Mutating a minibinder against Glarea lozoyensis nuclear transport factor 2

The target was nuclear transport factor 2 from Glarea lozoyensis.

Target sequence: MATHDYAELARQFTQAYYEFLNGDVYKLAGVYRDNSMLTFESDSFLGASSIVEHYNKQKVEGKVVVPATQDAQPSNDQGGVIVLVTGLIEIHTPDEVQSFKFSQVFQLLQDAQGFFVFNDVFKLVYG

Starting binder: SDDESEDDEVERAGLRDKAYNLANVLEDLLDEVKDVDDEEIKRNYREASAAIGDFIGGLAEYASIEQLEEFIEGAEAAIAFFREKIEELRRQ

In silico complex, binder last:
């Protein structure tokens, strides 16, 4: 994988990722593997099924993730990419919309099935 | 500028177009069954969604010919499955 393409790869990945997260969350099962790990506000989830179940609960609770910025660079010498995203989480209730800042880090690796998320770290950013 | 690379890219582009068309058909079928309370349909829904997620989220532009062929085969099977199930539901 040419290293100069990592920025475009990250842009395409994040566009798809947040579209899945805010839409059909079961599509996210295709971007994780059994050895993928999510740390979400200090809680850890291992494997695609556990990670997707967690994000489904977030979506059912009315959370919409709105990415604003992203940056990327190679994470290793074998085509891995680290991606940092910042933005807002909106919580939609019948009465109001609340916003919170977040940051999220992905480590993308490639296997025989394609690019996938090996590590996923999500954290709210408090002012 | 490599003739072998050019032939592979033409074949890959054709497979990519076919894969996108199949993914679109499959997404329409998934929308038709998303609320059906049947465990076999739910299980196949999740598998099909995951396959679309892998195809799109794994970045189809970078997919190998083998990866594209694997997706196409799975998508065609899933389409056949859902079309049969939808027809069964309409007869009930």
């Amino acid at each position: 994988m040419a290293t100069h393409d990592y920025a475009e790869l990250a842009r395409q990945f994040t566009q798809a990722y947040y579209e899945f997260l805010n839409g059909d969350v079961y599509k996210l099962a295709g971007v994780y593997r059994d050895n993928s790990m999510l740390t979400f506000e200090s809680d850890s989830f291992l494997g695609a099924s556990s990670i997707v179940e967690h994000y489904n609960k977030q979506k059912v609770e009315g959370k919409v993730v709105v990415p604003a910025t992203q940056d990327a660079q190679p994470s290793n010498d074998q085509g891995g990419v680290i991606v940092l995203v910042t933005g807002l989480i909106e919580i939609h209730t019948p009465d109001e919309v609340q916003s919170f800042k977040f940051s999220q880090v992905f480590q993308l690796l490639q296997d025989a099935q394609g690019f996938f998320v090996f590590n996923d770290v999500f954290k709210l950013v408090y002012g | 500028s490599d003739d072998e690379s050019e032939d592979d890219e033409v074949e890959r582009a054709g497979l990519r177009d076919k894969a996108y068309n199949l993914a679109n058909v499959l997404e329409d079928l998934l929308d038709e069954v998303k609320d059906v309370d049947d465990e076999e349909i739910k299980r196949n829904y999740r598998e099909a969604s995951a396959a679309i997620g892998d195809f799109i989220g794994g970045l189809a532009e970078y997919a190998s010919i083998e990866q594209l062929e694997e997706f196409i085969e799975g998508a065609e099977a899933a389409i056949a499955f859902f079309r049969e199930k939808i027809e069964e539901l309409r007869r009930q």

Every structure here, and every gain, loss or tie, was computed rather than measured.

The first variant combined p.Tyr45Arg and p.Leu59Phe. Binder Tyr45 had hydrogen-bonded to target Asp24, and Leu59 had rested against target Leu9 and Gln12. Following these mutations, the target was predicted to be bound worse than by the starting design. Arg45 found no steady partner and Phe59 lay against target Gln113 instead, so either lost anchor could have been responsible.

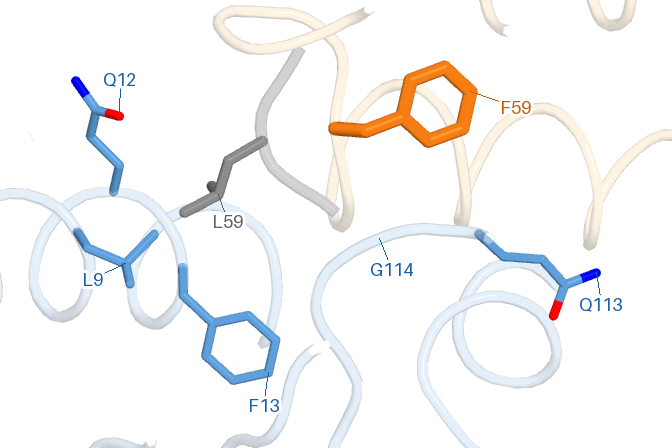
The p.Leu59Phe site with target Leu9, Gln12 and Gln113, showing the old side chain in gray, the new in orange and target residues in blue. Each close-up shows one of several predicted models, with close polar atoms joined by dashes; the text counts only contacts that most of the models share.

Next came p.Glu27Lys and p.Ile56Val. Binder Glu27 had formed a salt bridge with target Lys27, and Ile56 had packed against target Phe20. This binder was predicted to be far looser than the starting design. It could not be placed reliably, perhaps because lysine faced a like charge, or because valine was too short for the ring.

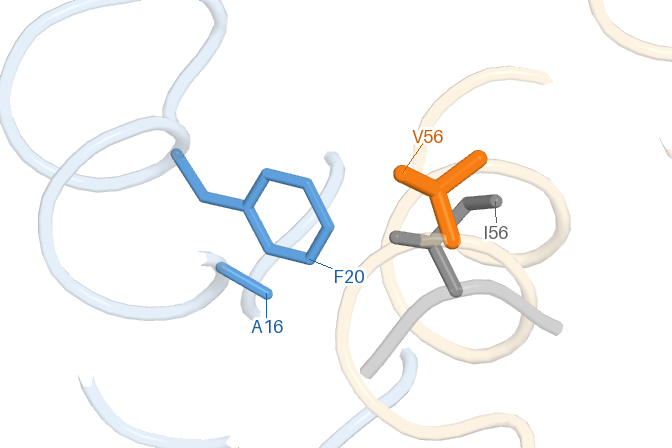
The p.Ile56Val mutation overlaid on the earlier pose, near target Ala16 and Phe20.

Consider p.Arg46Glu with p.Tyr62Leu. Binder Arg46 had leaned on target Tyr26, while loop residue Tyr62 grazed target Asp5 and Leu9. The pair greatly worsened predicted binding. Glu46 still touched Tyr26, and Leu62 packed against target Leu9 and Phe115, so the contacts did not explain the drop.

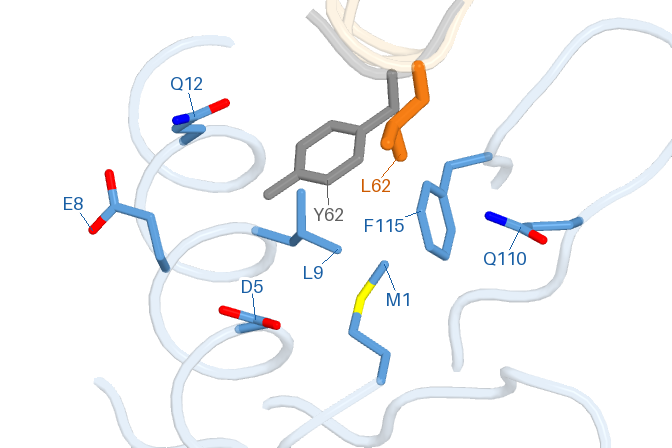
The p.Tyr62Leu site with target Asp5, Leu9 and Phe115.

The mutation p.Glu27Asp shortened the binder's first-helix acid, which paired with target Lys27. Afterward, the target was predicted to be bound better, and this became the best design so far. The salt bridge remained, and the shorter side chain may have held it with less flexibility to give up.

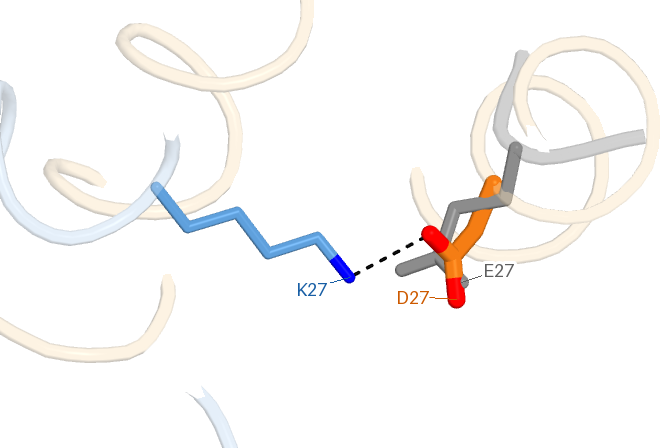
The p.Glu27Asp site with target Lys27.

The next variant added p.Asp54Gln and p.Arg91Ala. Binder Asp54, in the second helix, had touched target Gly30 and formed a salt bridge with target Arg33, whereas Arg91 had no steady contact. The binder was predicted to be tighter, and both mutations were kept. Gln54 gave up the bridge but touched target Gly30 and Gln113, while Ala91 made no steady contact. Binder Leu59 gained target Phe13 and Glu61 hydrogen-bonded to target Gln12, though Gln67 lost target Gln113. Glutamine's reach may have helped, but neither mutation was tested alone.

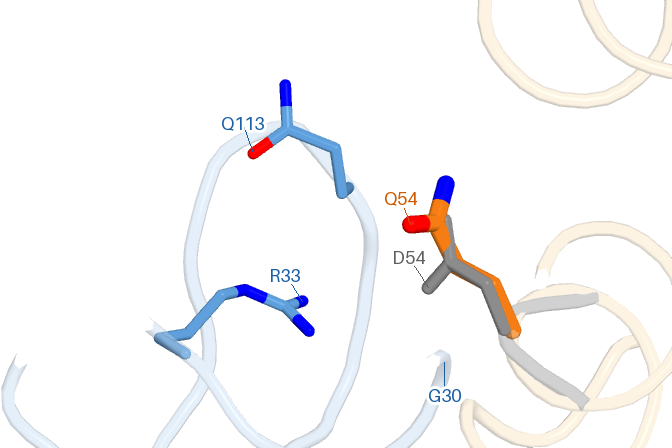
The p.Asp54Gln site with target Gly30, Arg33 and Gln113.

Take p.Gly53Ala with p.Gln54Tyr. Binder Gly53 had lightly brushed target Phe20, Lys27, Gly30 and Val31, and Gln54 had lain against target Gly30 and Gln113. Together they made predicted binding much worse than for the best design so far. No reliable pose emerged, possibly because the helix sat too close there for extra bulk.

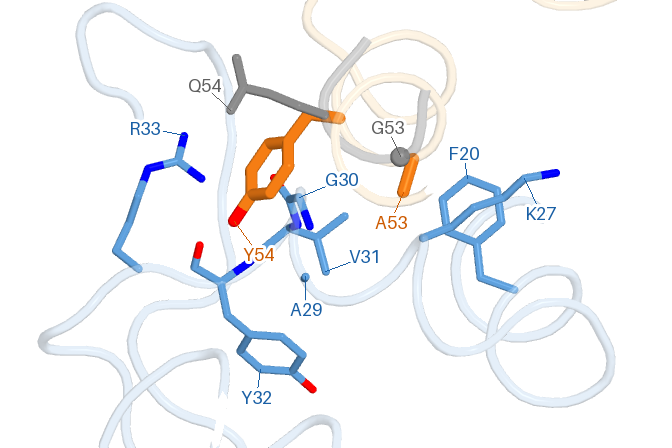
The p.Gly53Ala and p.Gln54Tyr mutations overlaid on the earlier pose, near target Phe20, Lys27, Gly30 and Val31.

Another variant paired p.Gly53Gln, at that same glycine, with p.Gln67Ile. Binder Gln67, in the third helix, had hydrogen-bonded to the backbone of target Ala112. Following these mutations, the target was expected to be bound far worse. The pose was uncertain; glutamine may have crowded the interface, and an isoleucine side chain cannot hydrogen-bond.

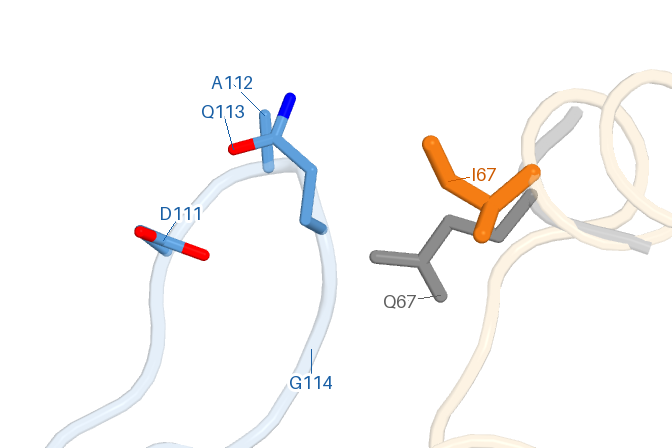
The p.Gln67Ile mutation overlaid on the earlier pose, near target Ala112 and Gln113.

With p.Arg46Val, the binder residue resting on target Tyr26 became small and nonpolar. Predicted binding was on par with the best design so far, which stayed unchanged. Val46 still packed against the ring, although binder Ala50 lost target Ala29. The positive charge therefore seemed dispensable.

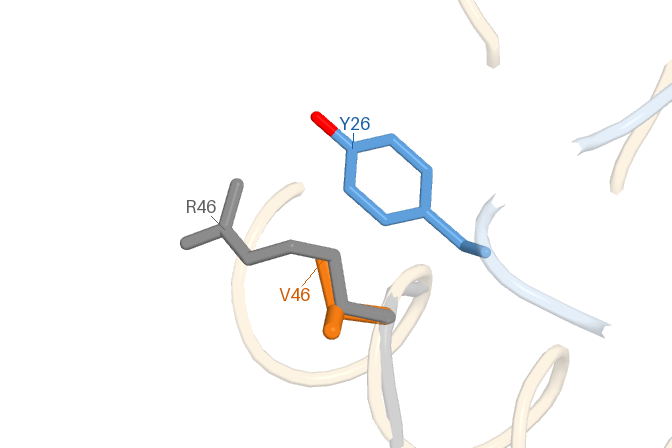
The p.Arg46Val site with target Tyr26.

Then consider p.Ala50Val and p.Gly53Glu. Binder Ala50 had sat against target Ala29, one helical turn from Gly53 and its light contacts around target Lys27 and Gly30. The pair sharply worsened predicted binding. No trustworthy pose was found, plausibly because both larger side chains pointed into a tight space.

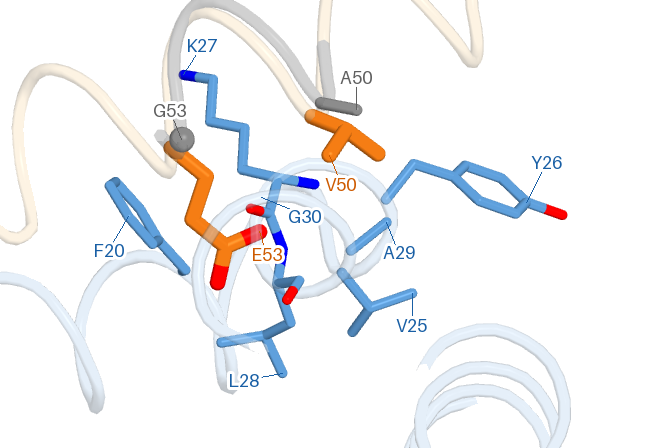
The p.Ala50Val and p.Gly53Glu mutations overlaid on the earlier pose, near target Lys27, Ala29 and Gly30.

The following variant carried p.Asp27Phe and p.Leu59Met. Binder Asp27 had paired with target Lys27, and Leu59 had nestled among target Leu9, Gln12, Phe13 and Phe115. After these mutations, the target was predicted to be bound much worse. The binder had no dependable placement. Removing the acid was a plausible cause, although methionine could have contributed.

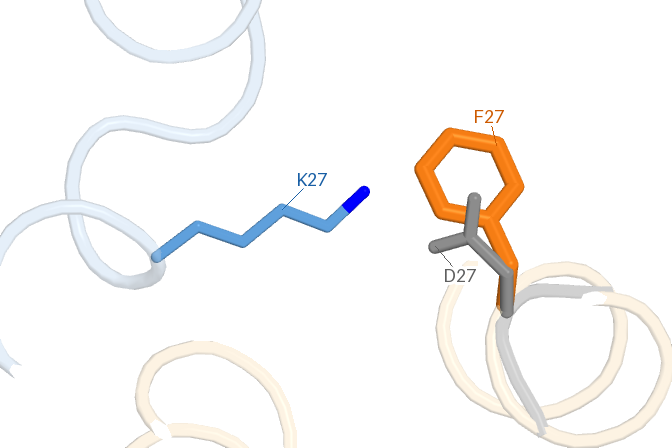
The p.Asp27Phe mutation overlaid on the earlier pose, near target Lys27.

Next were p.Gly58Leu and p.Gln67Glu. Binder Gly58 had made a backbone-to-backbone hydrogen bond with target Phe115, and Gln67 had bonded to the backbone of target Ala112. This binder was predicted to be looser than the best design so far. Leu58 packed against target Phe13, Val31 and Phe115, and Gly57 bonded to target Gln12, but both original hydrogen bonds vanished. Glu67 only skimmed target Gln113, binder Gln54 lost that residue, and Leu59 left target Leu9 and Gln12. The new packing apparently did not repay these losses.

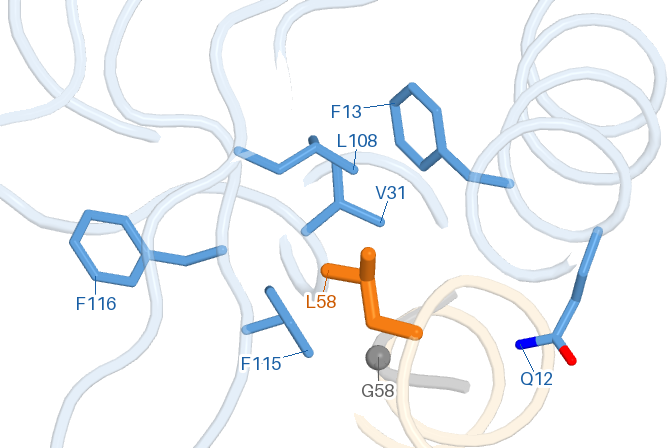
The p.Gly58Leu site with target Phe13, Val31 and Phe115.

Consider p.Gly58Tyr with p.Leu59Tyr, replacing the binder glycine bonded to target Phe115 and the leucine beside target Leu9, Gln12, Phe13 and Phe115. These greatly worsened predicted binding. Tyr58 lay against target Gln113 and Gly114 without the backbone bond, Tyr59 kept only Leu9, and binder Glu61 lost its bond to Gln12. The rings were probably too bulky together.

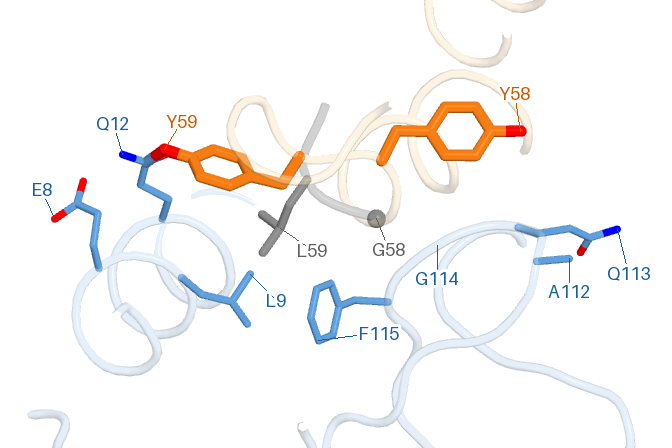
The p.Gly58Tyr and p.Leu59Tyr sites with target Leu9, Gln113, Gly114 and Phe115.

The mutation p.Ile52Glu changed a binder residue that packed against target Lys27. Following it, the target was expected to be bound about as well as before, and it was not kept. Glu52 retained the packing and added a salt bridge, whose benefit may have been offset by the cost of pulling a charge away from water.

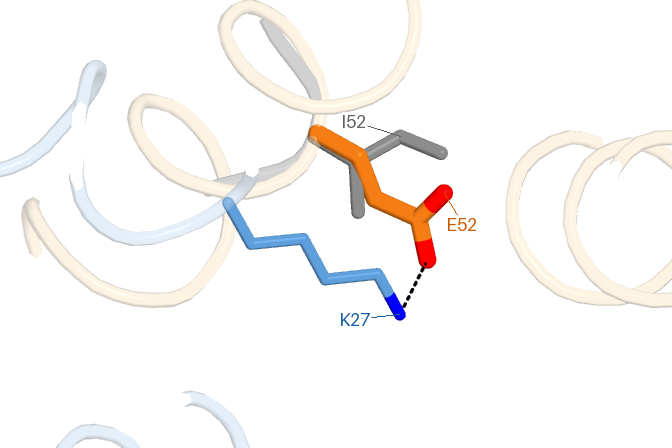
The p.Ile52Glu site with target Lys27.

In p.Ile56Met, the binder's contact with target Phe20 became longer and more flexible. The variant was predicted to be looser than the best design so far. Met56 still met Phe20, but binder Leu59 lost target Leu9, Gln12 and Phe13, suggesting that isoleucine helped position the neighboring loop.

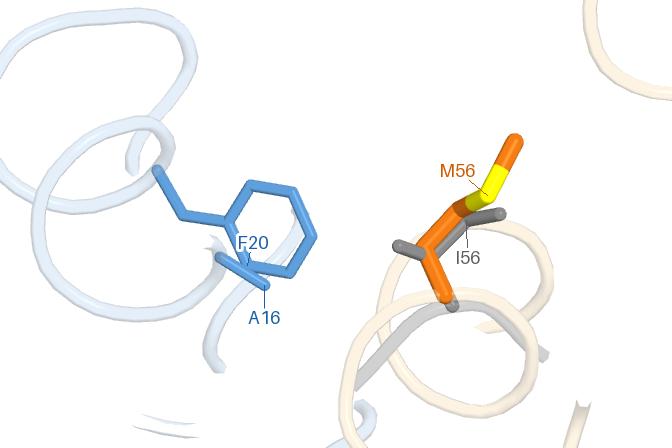
The p.Ile56Met site with target Ala16 and Phe20.

Now take p.Ala50Ile, at the binder position facing target Ala29, which made predicted binding far worse. Ile50 still touched Ala29, but binder Ser49 lost its packing against target Lys27. The branched side chain probably wedged the helices apart.

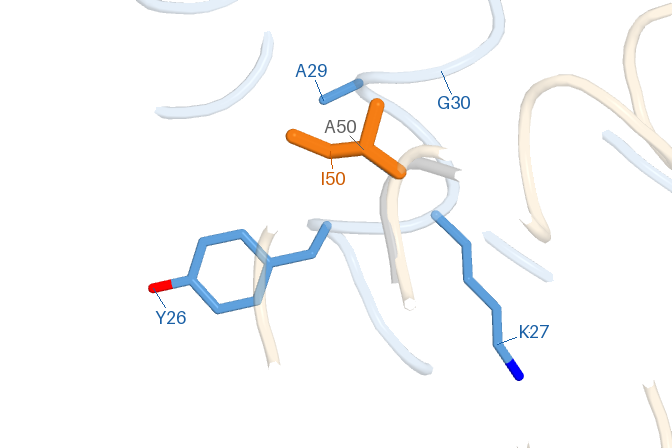
The p.Ala50Ile site with target Lys27 and Ala29.

Then came p.Glu9Ala and p.Gln67Ser. Binder Glu9 had no steady contact, while Gln67 had touched target Ala112 and bonded to its backbone. Following these mutations, the target was predicted to be bound better, and both were carried forward. Ala9 stayed off the interface. Ser67 kept the bond and packed against target Gln113, and binder Ser64 gained hydrogen bonds to the Ala112 backbone. Meanwhile Leu59 lost target Phe13 and Phe115, and Glu61 lost its bond to target Gln12. The smaller serine may have let the target loop approach, though its effect was not isolated.

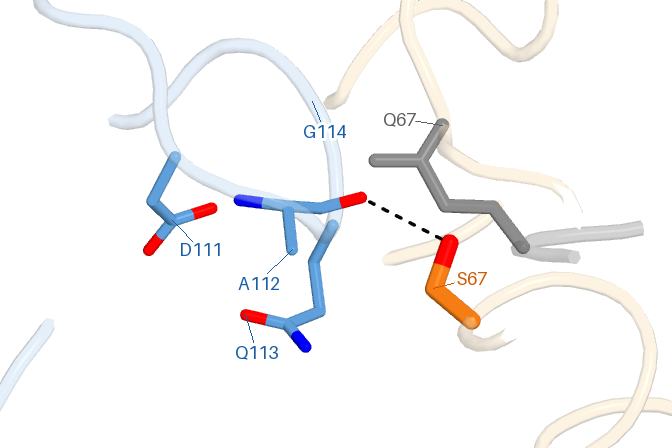
The p.Gln67Ser site with target Ala112 and Gln113.

Another variant combined p.Ser49Ala and p.Ile52Thr. Binder Ser49 had hydrogen-bonded to target Asp24 and touched target Tyr26 and Lys27, and Ile52 had packed against that lysine too. The binder was predicted to be looser than the best design so far. Ala49 kept only Tyr26, and Thr52 hardly reached Lys27. New contacts from binder Ala63 and Ser67 to target Gln113 apparently did not compensate.

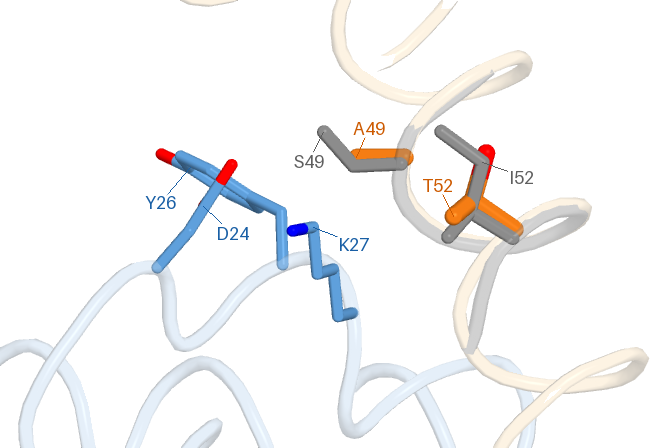
The p.Ser49Ala and p.Ile52Thr sites with target Asp24, Tyr26 and Lys27.

The best design overall carried p.Glu9Ala, p.Glu27Asp, p.Asp54Gln, p.Gln67Ser and p.Arg91Ala. It was predicted to bind far better than the starting design, with a confidently modelled interface.

Final binder: SDDESEDDAVERAGLRDKAYNLANVLDDLLDEVKDVDDEEIKRNYREASAAIGQFIGGLAEYASIESLEEFIEGAEAAIAFFREKIEELRAQ

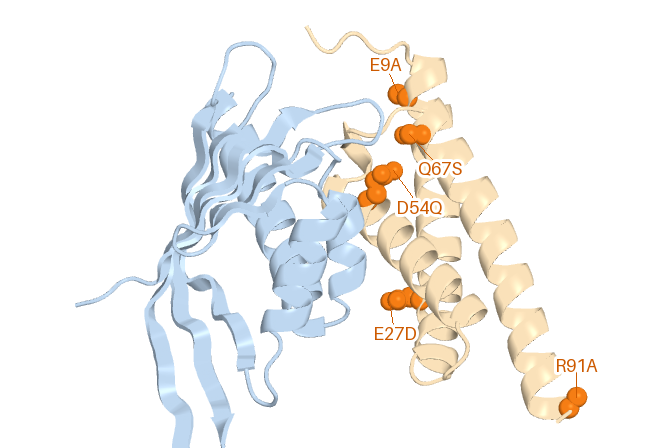
The final complex, with the target in pale blue, the binder in pale orange and the mutated side chains as orange spheres.

Around target Asp24, Tyr26 and Lys27, the predictions favored an acid at binder position 27, preferably aspartate, and hydrogen-bond donors at Tyr45 and Ser49. Position 46 tolerated arginine or valine, and position 52 isoleucine or glutamate. Near target Ala29 and Gly30 they favored small residues at Ala50 and Gly53, with Gln54 alongside. Ile56 suited target Phe20, Leu59 suited target Leu9 and Gln12, and Tyr62 lay against target Gln110 and Phe115. Binder Gly58, Ser64 and Ser67 supplied hydrogen bonds to the target backbone at Phe115 and Ala112.

The predictions argued against losing the acid at binder position 27, methionine at 56, and added bulk at 50, 53, 58 or 59, although positions 53, 58 and 59 were only ever changed alongside other mutations.